The target is a zinc-finger domain-containing protein from Alphaproteobacteria: MVKPGPPTCEVSVEGAWVAMTADEAQARHRDALKRCPACFGRLMIQGGYTAVRRTSLSHFRVHDGCPLIPRHYKGEPRRHPAAIG

The starting binder is a nanobody, numbered sequentially along its chain: EVQLVESGGGLVQPGGSLRLSCAASRFPFSVLYMYWVRQAPGKGLEWVSEIDQFGKTKKYPDSVKGRFTISRDNAKNTLYLQMNSLRPEDTAVYYCAALVVGFGGDYGGRRAYRGQGTLVTVSS

Modelled complex:
């Protein structure tokens, strides 16, 4: 693989957390609650309204305990202070 | 930190087979882009295989295509490399590697991880 695959989140579906791409979550579970698969902090989806715009993810609030936030991560994984599920 | 621990290396005759394993811990394995790389004596690192986070897209250089198969079991947090029809030139230390890419909405960033390696010796 020359490029990384699309970004992935966990989505609350019928009482269970299901891993899927952000594009799939936007298309099939637009209103469902989404969380980071590493720290379990809540995520929001941005973009993806048109075929030419890339869907992206962001944490509602960044923290220094999540490996999926490399800019802030201090090397010791911790659950998000506002983790869900 | 992500921890990657390879196993399954050893001595094997030409034409033989080995299956390498890489146990991942301290990170949700299902978000990792995974690779095998190797380093033969006196040479640099050579890419051997890669697999996406879902196990759907797998890639190989011509030197191993048709002989090596990468796979993953996300329920067991384990990456595999099945090596068949081994040749003396496959002798190397094999490393499992992972790439973490930050979300675009969090301004990206990357971190790469590599295990300590497992030695495969193919004696002619």
């Amino acid at each position: 693989m020359v490029k990384p695959g699309p970004p992935t989140c966990e989505v609350s579906v019928e009482g269970a957390w299901v891993a899927m791409t952000a594009d799939e979550a936007q298309a099939r579970h637009r209103d469902a609650l989404k969380r980071c698969p590493a720290c379990f902090g809540r995520l929001m989806i941005q973009g993806g309204y048109t075929a030419v715009r890339r869907t992206s993810l962001s944490h509602f609030r960044v923290h220094d305990g999540c490996p999926l936030i490399p800019r802030h991560y201090k090397g010791e994984p911790r659950r998000h202070p506002a983790a869900i599920g | 930190e992500v921890q990657l621990v390879e196993s399954g290396g050893g001595l094997v005759q030409p034409g033989g087979s080995l299956r390498l394993s890489c146990a991942a811990s301290r990170f949700p394995f299902s978000v990792l882009y995974m690779y095998w790389v190797r380093q033969a004596p006196g040479k640099g690192l050579e890419w051997v295989s890669e697999i996406d986070q879902f196990g759907k897209t797998k890639k190989y250089p011509d030197s191993v295509k048709g002989r090596f198969t990468i796979s993953r079991d996300n329920a067991k947090n384990t990456l595999y490399l099945q090596m068949n029809s081994l040749r003396p030139e496959d002798t190397a230390v094999y490393y499992c590697a992972a790439l973490v890419v930050g979300f675009g909405g969090d301004y990206g960033g990357r971190r790469a991880y590599r295990g300590q390696g497992t030695l495969v010796t193919v004696s002619s």

All structures and binding outcomes here are computed predictions, not laboratory measurements.

## Step 1: G105->L

Problem: Binder G105, in CDR3, forms a backbone-to-backbone hydrogen bond with target L57. Is G105->L predicted to make the binder stickier?

Solution: No, it is predicted to be less sticky, so the starting sequence remains the working design. The variant has no reliable placement on the target. Leucine can make the same backbone bond, so the difficulty may be its bulk or the loss of glycine's flexibility.

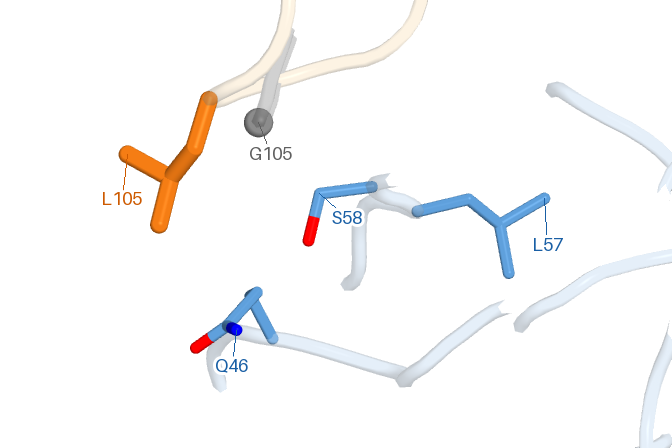
G105->L near target Q46, L57 and S58, with the old side chain gray, the new one orange and target residues blue. Dashes in these pictures mark polar contacts in a single prediction; the discussion ignores those that don't recur across predictions.

## Step 2: G109->A

Problem: Binder G109, in CDR3, just grazes target P70. Is G109->A predicted to improve on the working design?

Solution: No, it is a predicted setback and is dropped. Its binding geometry is uncertain. Alanine adds only a methyl group, which suggests that the loop has little room here or needs a bend that favors glycine.

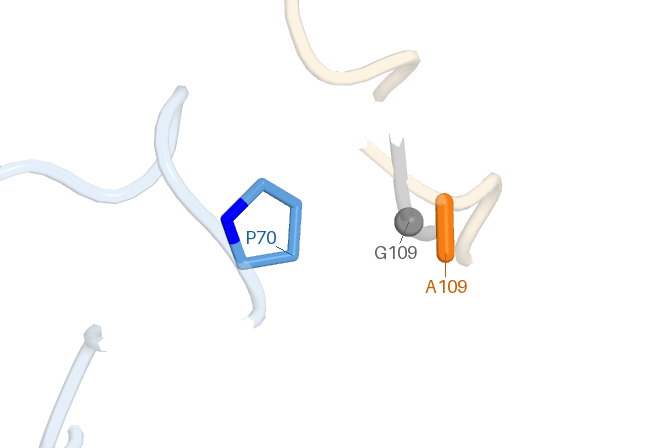
G109->A beside target P70.

## Step 3: F103->H

Problem: Binder F103, in CDR3, nestles against target L43, L57, H59 and L68. Would F103->H hurt the binder's modelled grip?

Solution: Yes, it is expected to weaken binding, so F103 stays. The new contacts cannot be assigned with confidence. Histidine is smaller and more polar than phenylalanine, probably a poor match for this leucine-rich patch.

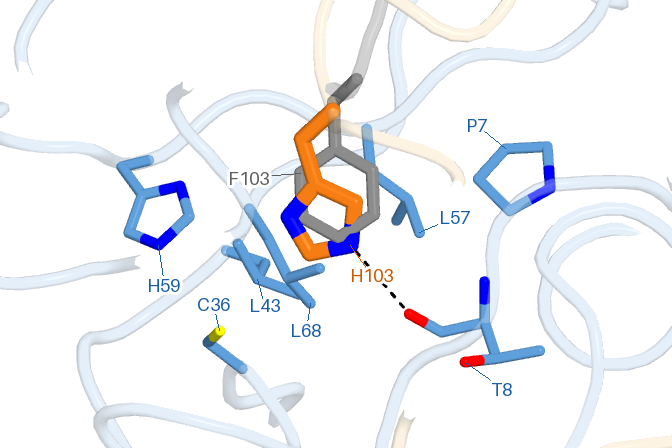
F103->H among target P7, T8, C36, L43, L57, H59 and L68.

## Step 4: D106->E

Problem: Binder D106, in CDR3, lies against target S58 and H59 and hydrogen-bonds to the backbone and side chain of H59. Is D106->E likely to make the binder stickier?

Solution: No, the prediction is a less sticky binder, and D106 stays. No clear bound arrangement emerges. Glutamate keeps the charge but is one carbon longer, which may carry its carboxylate past the hydrogen-bonding partners.

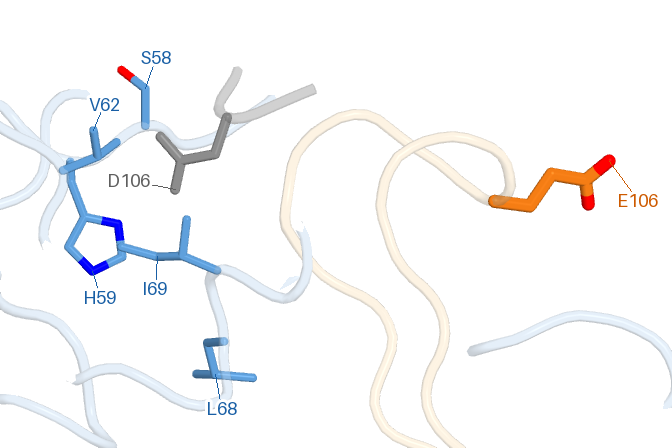
D106->E, laid onto the earlier design's pose, near target S58, H59, V62, L68 and I69.

## Step 5: G105->I and D106->S

Problem: Binder G105 hydrogen-bonds to the backbone of target L57, and its neighbor D106 engages target S58 and H59. Are G105->I and D106->S together predicted to be an improvement?

Solution: No, they are a predicted setback, and neither is kept. Where the variant sits is unclear. Branched isoleucine may restrict the backbone, while serine lacks aspartate's charge and reach, but the pair does not separate these effects.

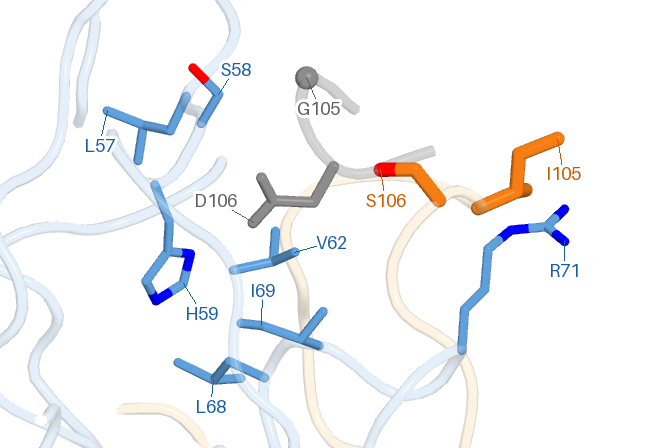
G105->I and D106->S, laid onto the earlier design's pose, near target L57, S58, H59 and L68.

## Step 6: G105->L and D106->S

Problem: Binder G105 and D106 still hold the target strand from L57 to H59. Would G105->L with D106->S hurt the modelled grip?

Solution: Yes, weaker binding is predicted, with no dependable picture of the complex, and both are discarded. Leucine is already unfavorable alone in step 1, and serine beside it does not rescue the design.

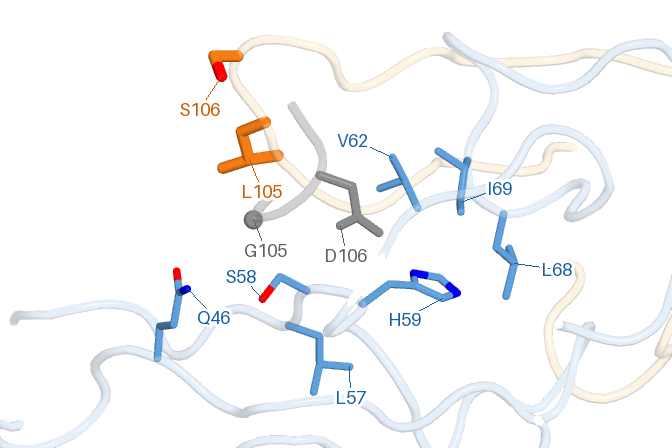
G105->L and D106->S, laid onto the earlier design's pose, near target Q46, L57, S58 and H59.

## Step 7: V31->I and F103->Y

Problem: Binder V31, in CDR1, touches target P37 and L68, while binder F103 meets target L43, L57, H59 and L68. Are V31->I and F103->Y likely to make the binder stickier?

Solution: Yes, it is predicted to be stickier, and both changes enter the working design. I31 keeps valine's contacts and adds target A38. Y103 keeps the ring's contacts, adds target P7 and hydrogen-bonds to the backbone of target T8, presumably through its hydroxyl. Each extends a side chain while preserving its packing, and either or both may explain the gain.

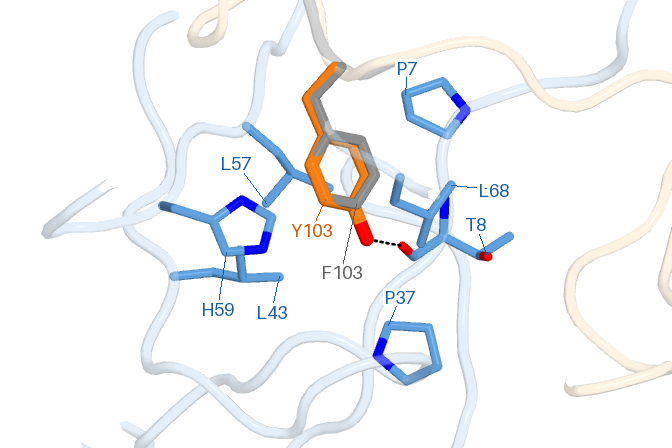
F103->Y among target P7, T8, P37, L43, L57, H59 and L68.

## Step 8: G105->I

Problem: Binder G105 retains its backbone bond to target L57. Is G105->I alone predicted to improve on the working design?

Solution: No, it is a large predicted setback, and glycine stays. The variant cannot be placed reliably. Leucine and isoleucine both fare poorly, suggesting that this close approach between backbones leaves little room for bulk.

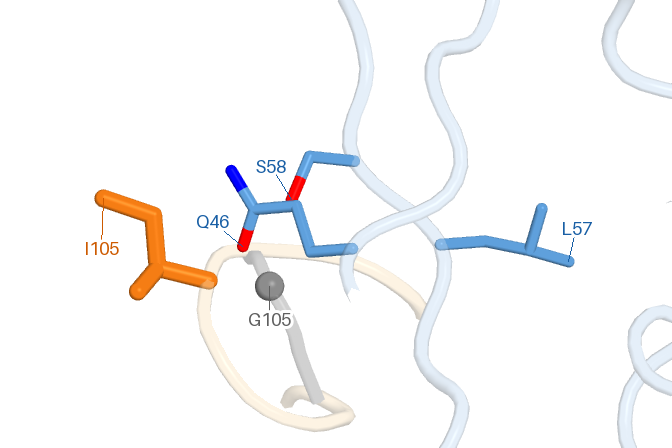
G105->I near target Q46, L57 and S58.

## Step 9: G109->W

Problem: Binder G109 has only glancing contact with target P70. Would G109->W hurt the modelled grip?

Solution: Yes, predicted binding weakens greatly, and the change is dropped. Tryptophan can stack on proline, but no trustworthy arrangement appears here. Since small alanine also loses, the loop may depend on glycine's conformational freedom.

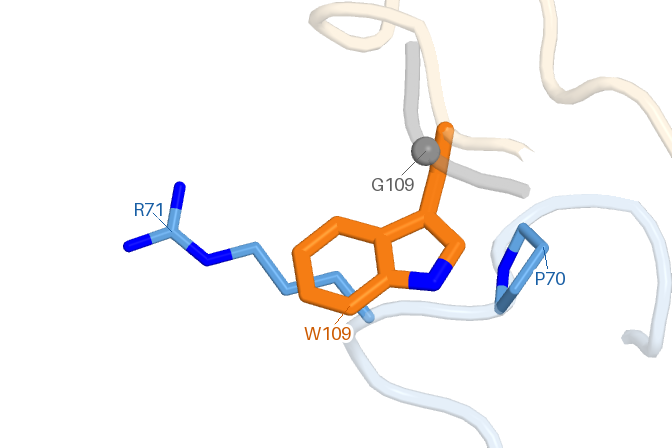
G109->W beside target P70 and R71.

## Step 10: Y33->R

Problem: Binder Y33, in CDR1, lies along target V2, K3, P4 and G5 and hydrogen-bonds to the K3 backbone. Is Y33->R likely to make the binder stickier?

Solution: No, it is computed to be less sticky, so Y33 stays. Arginine's contacts remain unresolved. The change removes an aromatic face suited to proline and may put positive charge unfavorably near target K3.

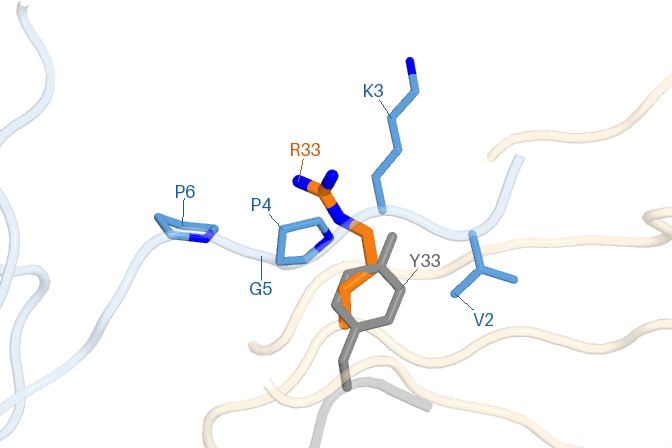
Y33->R beside target V2, K3, P4, G5 and P6.

## Step 11: G108->N

Problem: Binder G108, in CDR3, brushes target P70 and R71. Is G108->N predicted to be an improvement?

Solution: No, it is predicted to do worse and is set aside. Its position on the target is uncertain. Such light contacts do not explain the loss, though an added side chain could disturb the loop's shape.

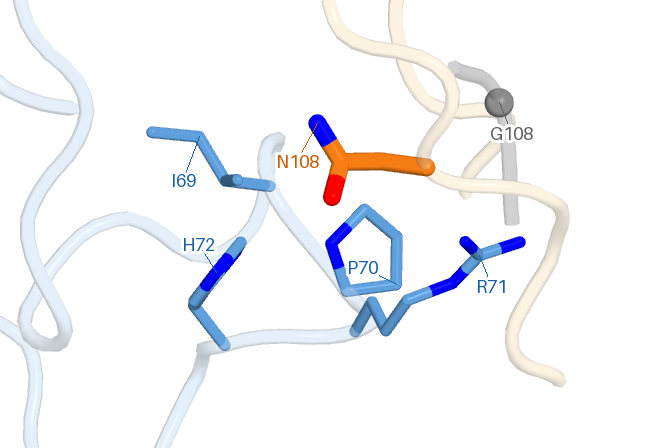
G108->N near target I69, P70, R71 and H72.

## Step 12: K56->R

Problem: Binder K56, in CDR2, has no consistent contact with the target. Would K56->R hurt the modelled grip?

Solution: No, it improves predicted binding and joins the working design. R56 just reaches target E24, where its longer, positively charged side chain may attract the carboxylate. Meanwhile, binder Y33 loses its bond to the target K3 backbone, and binder R110 loses its packing against target P4, so the contacts explain the gain only in part.

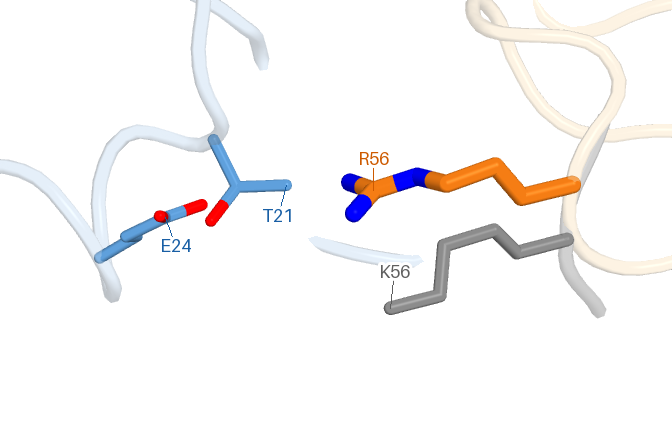
K56->R near target T21 and E24.

## Step 13: R111->G

Problem: Binder R111, in CDR3, rests against target Y73. Is R111->G likely to make the binder stickier?

Solution: No, it is predicted to be far less sticky, and R111 stays. No convincing complex emerges. Glycine removes the long side chain that can lie against tyrosine, and it may also loosen the loop.

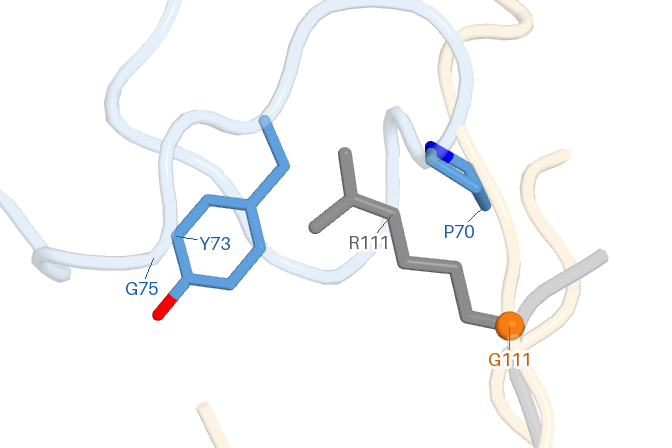
R111->G, laid onto the earlier design's pose, near target P70, Y73 and G75.

## Step 14: V101->L and R110->Q

Problem: In the binder's CDR3, V101 presses against target P4, which binder R110 now only skims. Are V101->L and R110->Q predicted to improve on the working design?

Solution: No, they are a major predicted setback, and neither is kept. The new contacts are unclear. Leucine may crowd the proline, or losing arginine's charge may unsettle the loop, but neither change is tested alone.

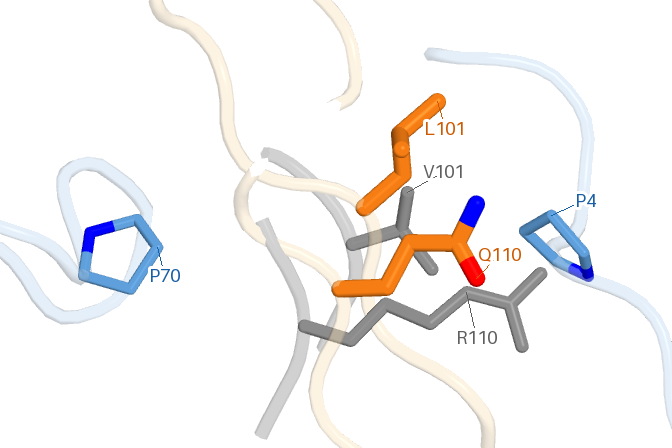
V101->L and R110->Q near target P4 and P70.

## Step 15: Y103->G and D106->Y

Problem: Binder Y103 contacts target P7, L43, L57, H59 and L68 and bonds to the target T8 backbone. Binder D106 currently has no stable target partner. Would Y103->G with D106->Y hurt the modelled grip?

Solution: Yes, much weaker binding is expected, and both are discarded. The variant has no well-defined bound position. Removing the ring at 103 probably empties the hydrophobic patch, although the bulky tyrosine at 106 may share the blame.

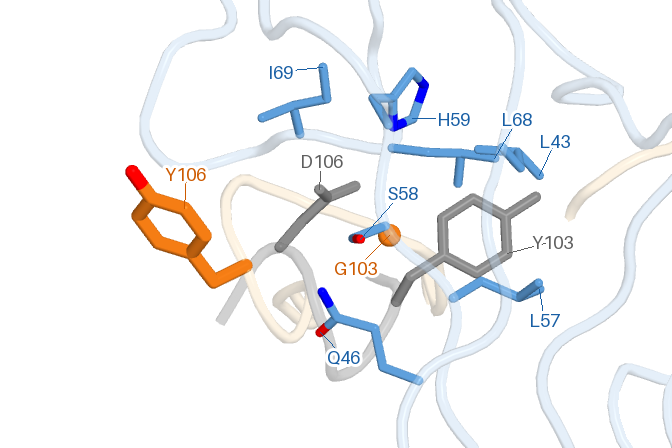
Y103->G and D106->Y near target L43, L57, S58, H59 and L68.

## Step 16: F54->L

Problem: Binder F54, in CDR2, sits against target T8, A19, M20 and T21. Is F54->L likely to make the binder stickier?

Solution: Yes, it is predicted to be far stickier, and the change is kept. L54 still meets target T8, A19 and M20 but leaves T21. Elsewhere, binder P28 gains contact with target P67, and binder Y107 with target R71. The smaller hydrophobic side chain may let the whole binder settle more snugly.

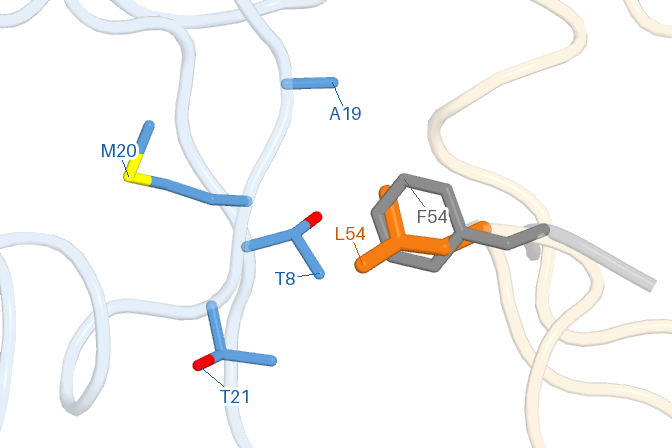
F54->L near target T8, A19, M20 and T21.

## The final design

The best design overall carries V31->I, F54->L, K56->R and F103->Y: EVQLVESGGGLVQPGGSLRLSCAASRFPFSILYMYWVRQAPGKGLEWVSEIDQLGRTKKYPDSVKGRFTISRDNAKNTLYLQMNSLRPEDTAVYYCAALVVGYGGDYGGRRAYRGQGTLVTVSS

It is predicted to bind far better than the starting design, and its interface is modelled with confidence. Binder R56 forms a salt bridge with target E24, and binder Y33 again bonds to the target K3 backbone.

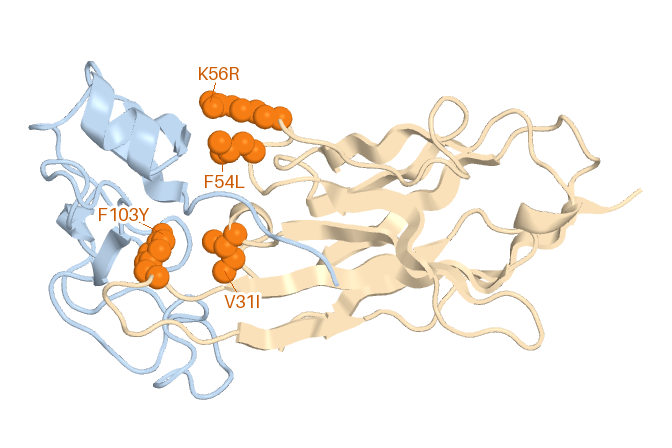
The final complex, with the target pale blue, the binder pale orange and the side chains that differ from the start as orange spheres.

## What this target wants

The predictions favor a large aromatic ring at binder position 103, against target L43, L57, H59 and L68. Tyrosine there also reaches the target T8 backbone, and it does well paired with binder I31 beside target P37 and A38. Along the target's L57 to H59 strand, they favor binder G105 for backbone pairing and the short, acidic D106 for hydrogen bonds.

Around this center, the predictions favor aromatic Y33 and compact V101 on the binder against target P4, and binder R111 against target Y73, bonding to the target backbone at P70 and Y73. In CDR2 they prefer leucine to phenylalanine at 54, and arginine to lysine at 56, facing target E24.

On the binder, they discourage histidine at 103, a longer acid at 106, arginine at 33 and glycine at 111. They also favor keeping the CDR3 glycines at 105, 108 and 109, where every replacement tried lowers predicted binding, even when the glycine hardly meets the target.